# Reshaping a minibinder against a Treponema nucleotidyl transferase

The surface this binder covers runs from a helix with exposed hydrophobic and basic side chains, across a beta strand, to a second basic patch. It belongs to a polymerase nucleotidyl transferase domain-containing protein from Treponema. The binder has 90 residues in three helices and meets this target mainly through the third.

Target sequence: MITEEIRQIAEKIKEALDPERIYLFGSYARNQETETSDYDFYVVVDEREEKSLVLSQQAYRAIREYRTTPCDIIVNSRSHFNERCKRQTLENTVVTEGVVMYER

Starting binder: NKKKKLSDEEIVEKMAKMADEVLKEFKEEAKKVAKNPKKAKKLIKKSLKELKKLWEELLKENGASGKDLNSLLKQMKYEMDEIVDEARQQ

This is the structural model for those sequences.
């Protein structure tokens, strides 16, 4: 279930990282969430000098004040995402089950 | 040494460097165990525990928030899973 909080978090990630695409995935994307479910975001960025973990930390800092539920934010490049989404990987699950929250 | 506290930016960079070093060692060990799911899972747990300790010490030394620590470790687990996956295909 896509809530206003989820939309606000996606907007803050967009502002922080200027990504190509943001997916919501996991239980909220499948409409199977419980009261203890985390939000799961996958963020696709263009090729950058910054490492994915640095970008993830930037995203976590940007949303810290806007969330009431724990978030997991995975950030990877377009080339990484495209390579892996064609196999049985997390990225394939994201493309298959995920909800596009933002696309450039 | 409490005289030298790192900025938030310096902490972010140092955490990333610690992760890179752990992943470099992990990648070499993963080649040896990639085809054994039980050993691969054990290696992942060991490496995440090591990284968690390094990150916790850094954050504590600098009075920094550990609010996102578990989420960052989960991302590292995904990266380690990818490394094992790729090594298994060798």
């Amino acid at each position: 279930m896509i809530t206003e909080e989820i939309r606000q978090i996606a907007e803050k990630i967009k502002e922080a990282l200027d990504p190509e695409r943001i997916y919501l995935f996991g239980s909220y994307a499948r409409n199977q969430e419980t009261e203890t479910s985390d939000y799961d975001f996958y963020v696709v960025v263009d090729e950058r000098e910054e490492k994915s973990l640095v970008l993830s930390q930037q995203a976590y800092r940007a949303i810290r004040e806007y969330r009431t539920t724990p978030c997991d934010i995975i950030v990877n490049s377009r080339s990484h995402f495209n390579e892996r989404c064609k196999r049985q990987t997390l990225e394939n699950t994201v493309v298959t089950e995920g909800v596009v929250m933002y696309e450039r | 040494n409490k005289k030298k506290k790192l900025s938030d930016e310096e902490i972010v960079e140092k955490m990333a460097k610690m992760a890179d070093e752990v992943l470099k060692e992990f990648k070499e060990e993963a080649k040896k165990v990639a085809k054994n799911p039980k050993k691969a899972k054990k290696l992942i747990k060991k490496s995440l525990k090591e990284l968690k300790k390094l990150w916790e010490e850094l954050l504590k030394e600098n009075g920094a928030s550990g609010k996102d620590l578990n989420s960052l470790l989960k991302q590292m687990k995904y990266e380690m899973d990818e490394i094992v996956d790729e090594a298994r295909q060798q």

All structures here are computed, so every effect on binding is a prediction rather than a measurement. Each trial makes substitutions in the best binder so far, called the reference.

## Trial 1

With Lys67Asp and Ser71Ile, the design is expected to bind about as well as the start, which remains the reference. Binder Asp67 removes a positive charge near target Arg67 and forms a salt bridge with target Arg64, but binder Asp68 loses its own bridge to that residue. Ile71 still rests against target Tyr60 but gives up serine's hydrogen bonds. Gains and losses may cancel.

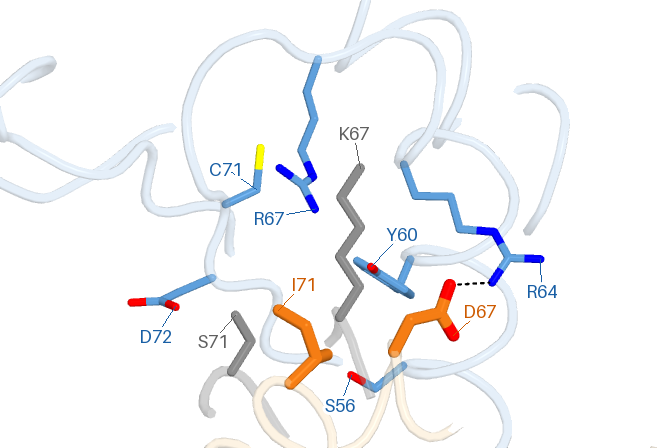
Ser71Ile and Lys67Asp near target Tyr60 and Arg64, with old side chains gray, new ones orange and target residues blue. These views use one predicted model apiece and draw its polar contacts as dashes; the text goes by what most predictions agree on, which may be fewer bonds.

## Trial 2

Ala19Met and Gln75Tyr are expected to give a much weaker binder. Binder Gln75 originally hydrogen-bonds to target Ser56, and a bulky ring may not fit there. The variant cannot be placed reliably on the target, however, so its contacts offer no explanation.

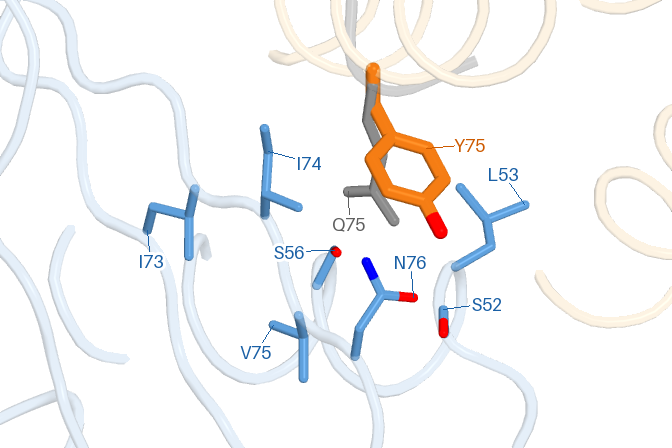
Gln75Tyr beside target Ser52, Leu53 and Ser56.

## Trial 3

A much weaker binder is also expected from Ser65Gln with Tyr78Leu. In the reference, Ser65 only grazes the target, whereas Tyr78 lies against target Ile74 and Leu90. Losing the ring is a plausible cause, though the modelled complex is too uncertain to confirm it.

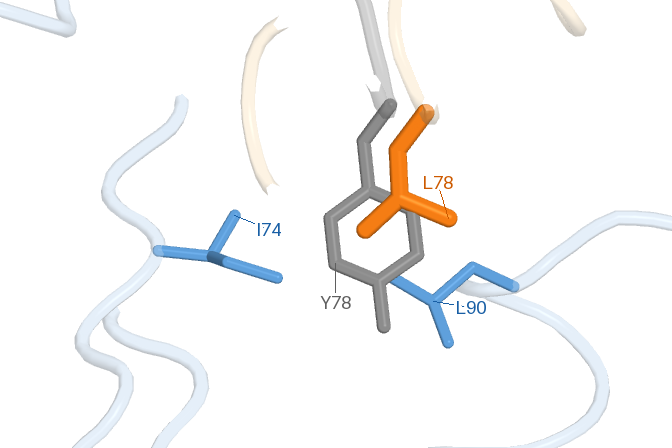
Tyr78Leu with target Ile74 and Leu90.

## Trial 4

The design with Asp8Glu and Ser71Gly is expected to be a stronger binder and becomes the reference. One methylene longer than aspartate, Glu8 reaches along target Arg61 and pairs with target Arg64. Gly71 sacrifices serine's contacts, but may let helix 3 settle differently: binder Gln75 now meets target Ile74 and hydrogen-bonds to the target's Val75 backbone. Either substitution could supply the gain.

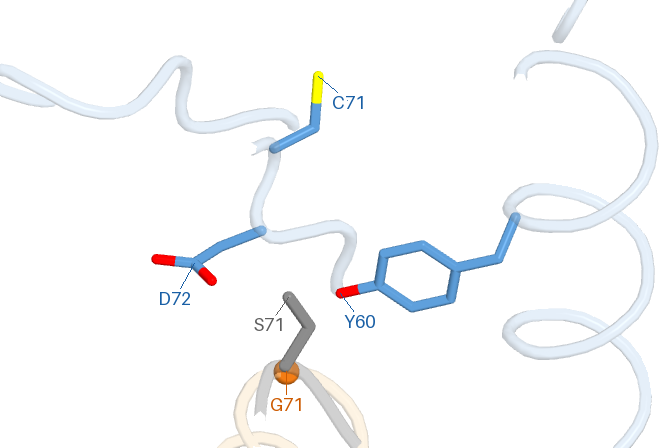
Ser71Gly facing target Tyr60, Cys71 and Asp72.

## Trial 5

Together, Glu8Asp, Leu72Phe, Lys74Arg and Glu82Ile are expected to weaken binding. Phe72 and Arg74 keep their predecessors' partners. Asp8, however, loses contact with target Arg61 and Arg64, while Ile82 can neither hydrogen-bond to target His80 nor form a salt bridge with target Arg84. These losses probably outweigh new polar contacts elsewhere.

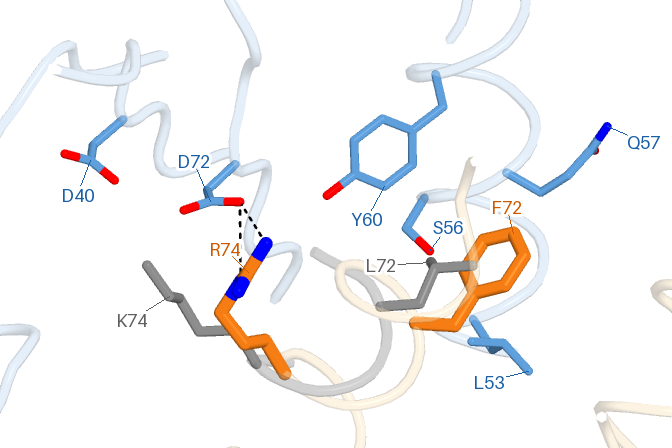
Leu72Phe and Lys74Arg near target Leu53, Tyr60 and Asp72.

## Trial 6

Gln75His and Glu86Asp yield what is expected to be a stronger binder, and both carry forward. His75 preserves the contacts with target Ile74 and Val75 while adding target Ser52 and Leu53; its compact ring can both pack and hydrogen-bond. Asp86 forms salt bridges with target Arg84 and Arg87, where the reference's Glu86 has no lasting partner. Both substitutions may contribute.

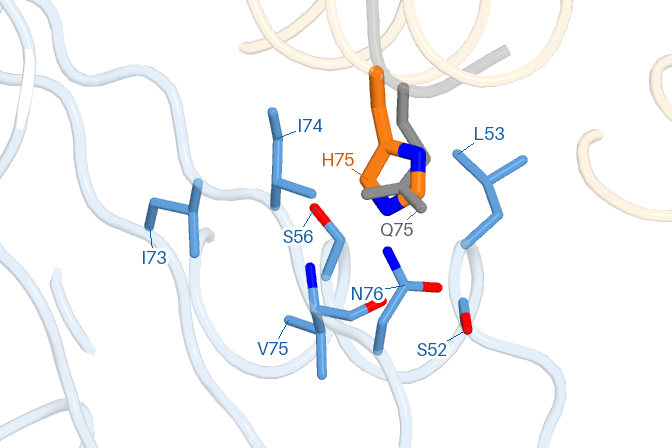
Gln75His among target Ser52, Leu53, Ile74 and Val75.

## Trial 7

After Asp68Thr and His75Ile, the design is expected to be a far weaker binder. Neutral Thr68 stays against target Tyr60 but forfeits salt bridges to target Arg64 and Arg67. Ile75 only brushes its neighbours and loses the hydrogen bond to target Val75. Separate anchors thus appear to loosen at once.

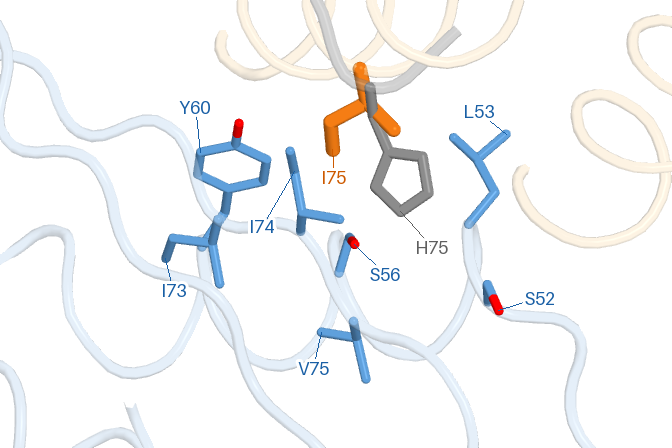
His75Ile near target Leu53, Ile74 and Val75.

## Trial 8

Glu25Lys, combined with the reversions Gly71Ser, His75Gln and Asp86Glu, is expected to make a weaker binder. Binder position 25 has no stable contact, and Glu86 here keeps both arginine partners, which points toward positions 71 and 75. Ser71 regains target Tyr60, while Gln75 bonds to target Ser56 and lets go of the target's Ser52, Ile74 and Val75.

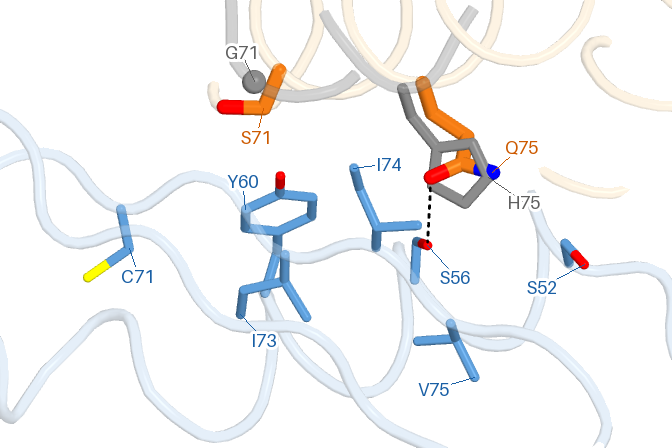
His75Gln and Gly71Ser with target Ser56, Tyr60 and Val75.

## Trial 9

The variant carrying Glu8Gln, Met15Gln, Trp55Tyr and His75Trp is expected to be a much weaker binder. It removes the charge that pairs with target Arg64, alters two hydrophobic residues near target Leu53 and enlarges the ring at binder position 75. Crowding is possible, but without a dependable model of the complex the cause stays open.

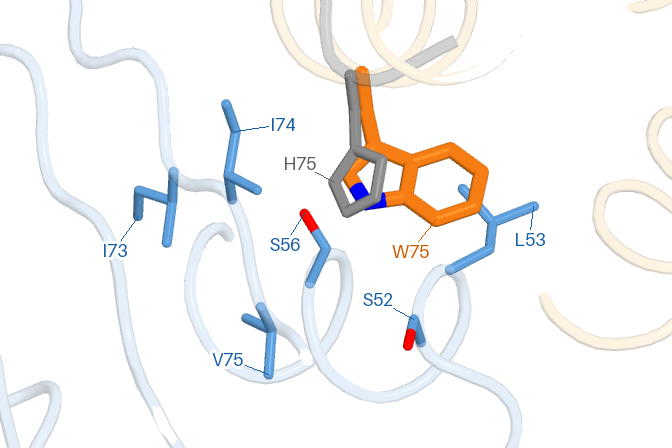
His75Trp beside target Ser52, Leu53 and Ile74.

## Trial 10

Weaker binding is expected from Leu72Ala with His75Gln. Binder Leu72 nestles among target Leu53, Gln57 and Tyr60, a space alanine probably leaves underfilled. Gln75 keeps the hydrogen bond to target Val75 this time but loses target Ile74, so it may share responsibility.

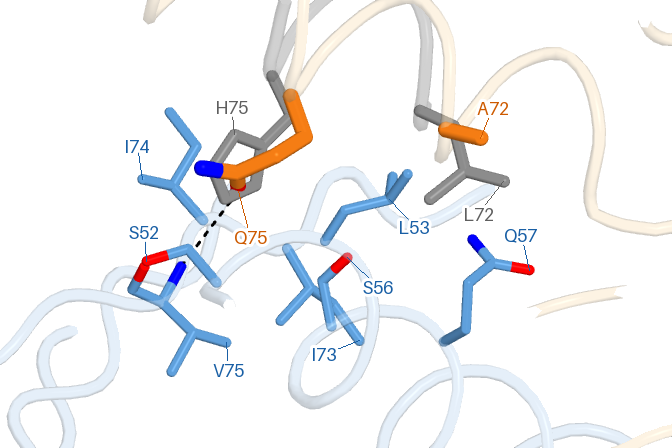
His75Gln and Leu72Ala near target Leu53, Gln57 and Val75.

## Trial 11

Asp20Pro and Leu72Lys are expected to produce a far weaker binder. Pro20 loses the salt bridge to target Lys51 and, lacking an amide hydrogen, may disturb helix 1. Lys72 hydrogen-bonds to target Gln57, but leaves target Tyr60 and brings a charge beside the target's hydrophobic Leu53.

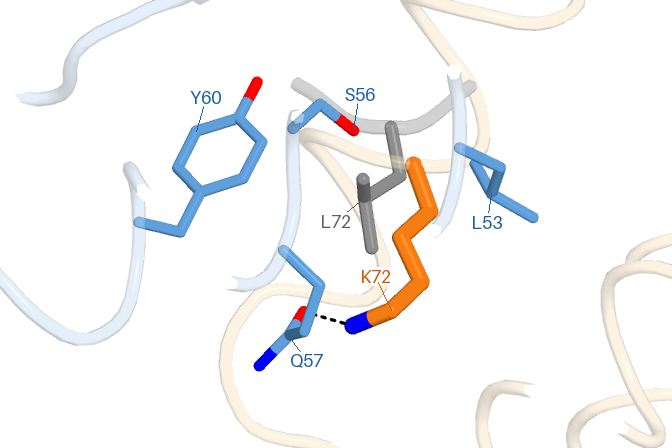
Leu72Lys with target Leu53, Gln57 and Tyr60.

## Trial 12

With Lys74Arg and Asp85Glu, the design is expected to be a weaker binder. Arg74 keeps the salt bridge to target Asp72 and adds one to target Asp38. Glu85 holds target Arg84 but loses target Arg87, and binder His75 loses its grip on the target strand. Both charges are conserved, so side-chain geometry seems to matter.

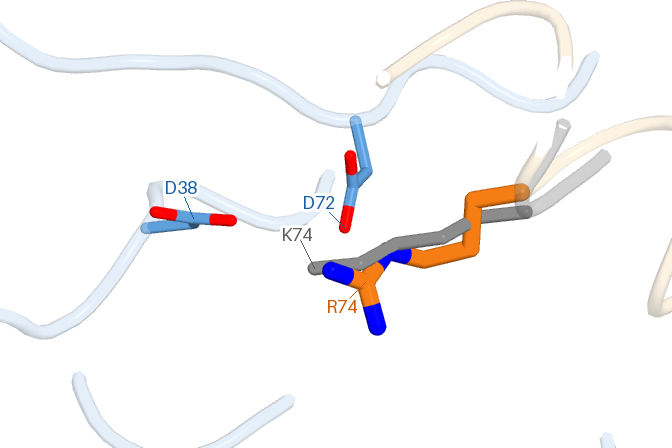
Lys74Arg facing target Asp38 and Asp72.

## Trial 13

Ala19Gly and Asp20Pro are expected to leave the binder weaker. A light touch on target Leu53 disappears, along with the salt bridge to target Lys51. Adjacent glycine and proline, both poor helix formers, may also destabilize helix 1.

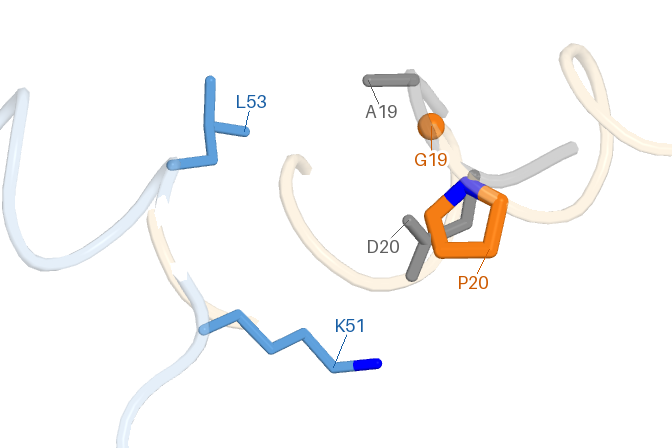
Asp20Pro and Ala19Gly near target Lys51 and Leu53.

## Trial 14

For Ala40Ser, Ser65Val, Lys67Glu and His75Leu, the expectation is a weaker binder. Binder positions 40 and 65 make no lasting contact, and Glu67 gains a salt bridge to target Arg64. Of histidine's partners, Leu75 retains only target Leu53. That is a likely cost, as are salt bridges lost by binder Asp68 and Asp85.

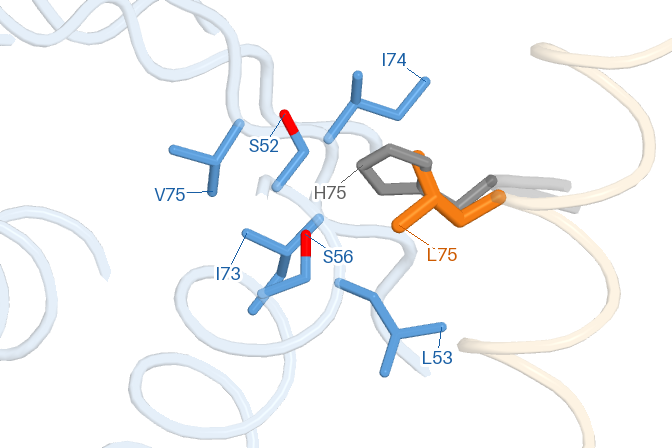
His75Leu among target Leu53, Ile74 and Val75.

## Trial 15

Pairing Ala19Met with Asp85Gln is expected to give a much weaker binder. Met19 makes fuller contact with target Leu53, but neutral Gln85 surrenders the salt bridges to target Arg84 and Arg87. The lost charge may explain the drop, although Met19, also present in trial 2, cannot be cleared.

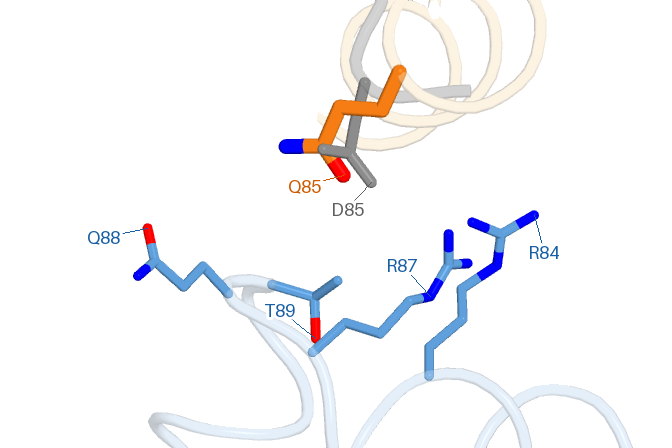
Asp85Gln near target Arg84, Arg87, Gln88 and Thr89.

## Trial 16

The design with Ser65Val, Lys67Glu, Leu72Tyr and Glu79Lys is expected to be a stronger binder and becomes the reference. The binder shifts on the target. Glu67 replaces a like-charge encounter with a salt bridge to target Arg61. Tyr72 leaves target Tyr60 but stays against target Leu53 and Gln57, and the backbones of binder residues 68, 71 and 72 hydrogen-bond to that glutamine. Lys79 only skims target His80, and binder Glu8 loses its salt bridge.

Val65 and Glu67 also occur in trial 14, so they do not guarantee a gain; the credit belongs to the combination.

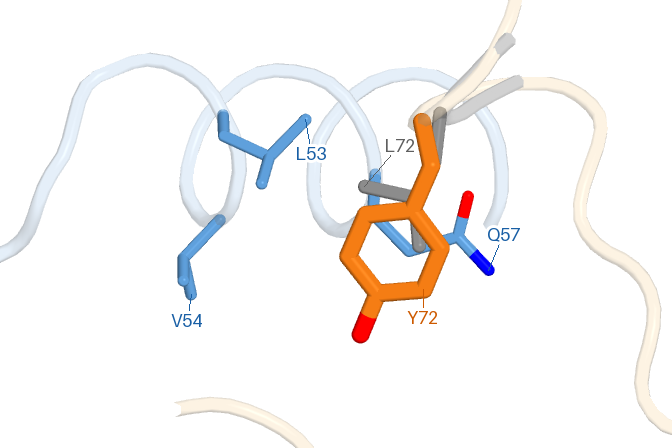
Leu72Tyr near target Leu53, Val54 and Gln57, with the old binder superimposed on the new pose.

## The resulting design

The design from trial 16 is the best overall. It has a confidently modelled interface and is expected to be a far stronger binder than the start. It carries Asp8Glu, Ser65Val, Lys67Glu, Ser71Gly, Leu72Tyr, Gln75His, Glu79Lys and Glu86Asp.

Final binder: NKKKKLSEEEIVEKMAKMADEVLKEFKEEAKKVAKNPKKAKKLIKKSLKELKKLWEELLKENGAVGEDLNGYLKHMKYKMDEIVDDARQQ

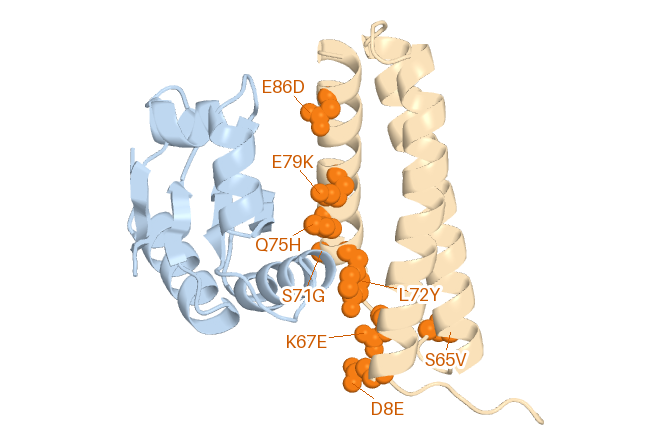
The final complex, with the target pale blue, the binder pale orange and side chains that differ from the start as orange spheres.

## What this target wants

No substitution is tested alone, so these preferences are inferences. The predictions favor a snug centre around target Leu53 and Gln57: on the binder, glycine at 71, tyrosine or leucine at 72, a compact polar histidine at 75 and the original Met76. Binder Tyr78 adds an aromatic ring against target Ile74.

Around that centre they favor complementary charges, with acidic binder residues at 67, 68, 82 and 86 facing the target's arginines and Lys74 facing target Asp72. Binder Asp85 also seems worth keeping, although its salt bridges belong to the earlier pose.

The predictions argue against bulkier rings or aliphatic side chains at binder position 75, alanine or lysine at 72, proline at 20, and neutralizing the acids that meet the target's basic patches.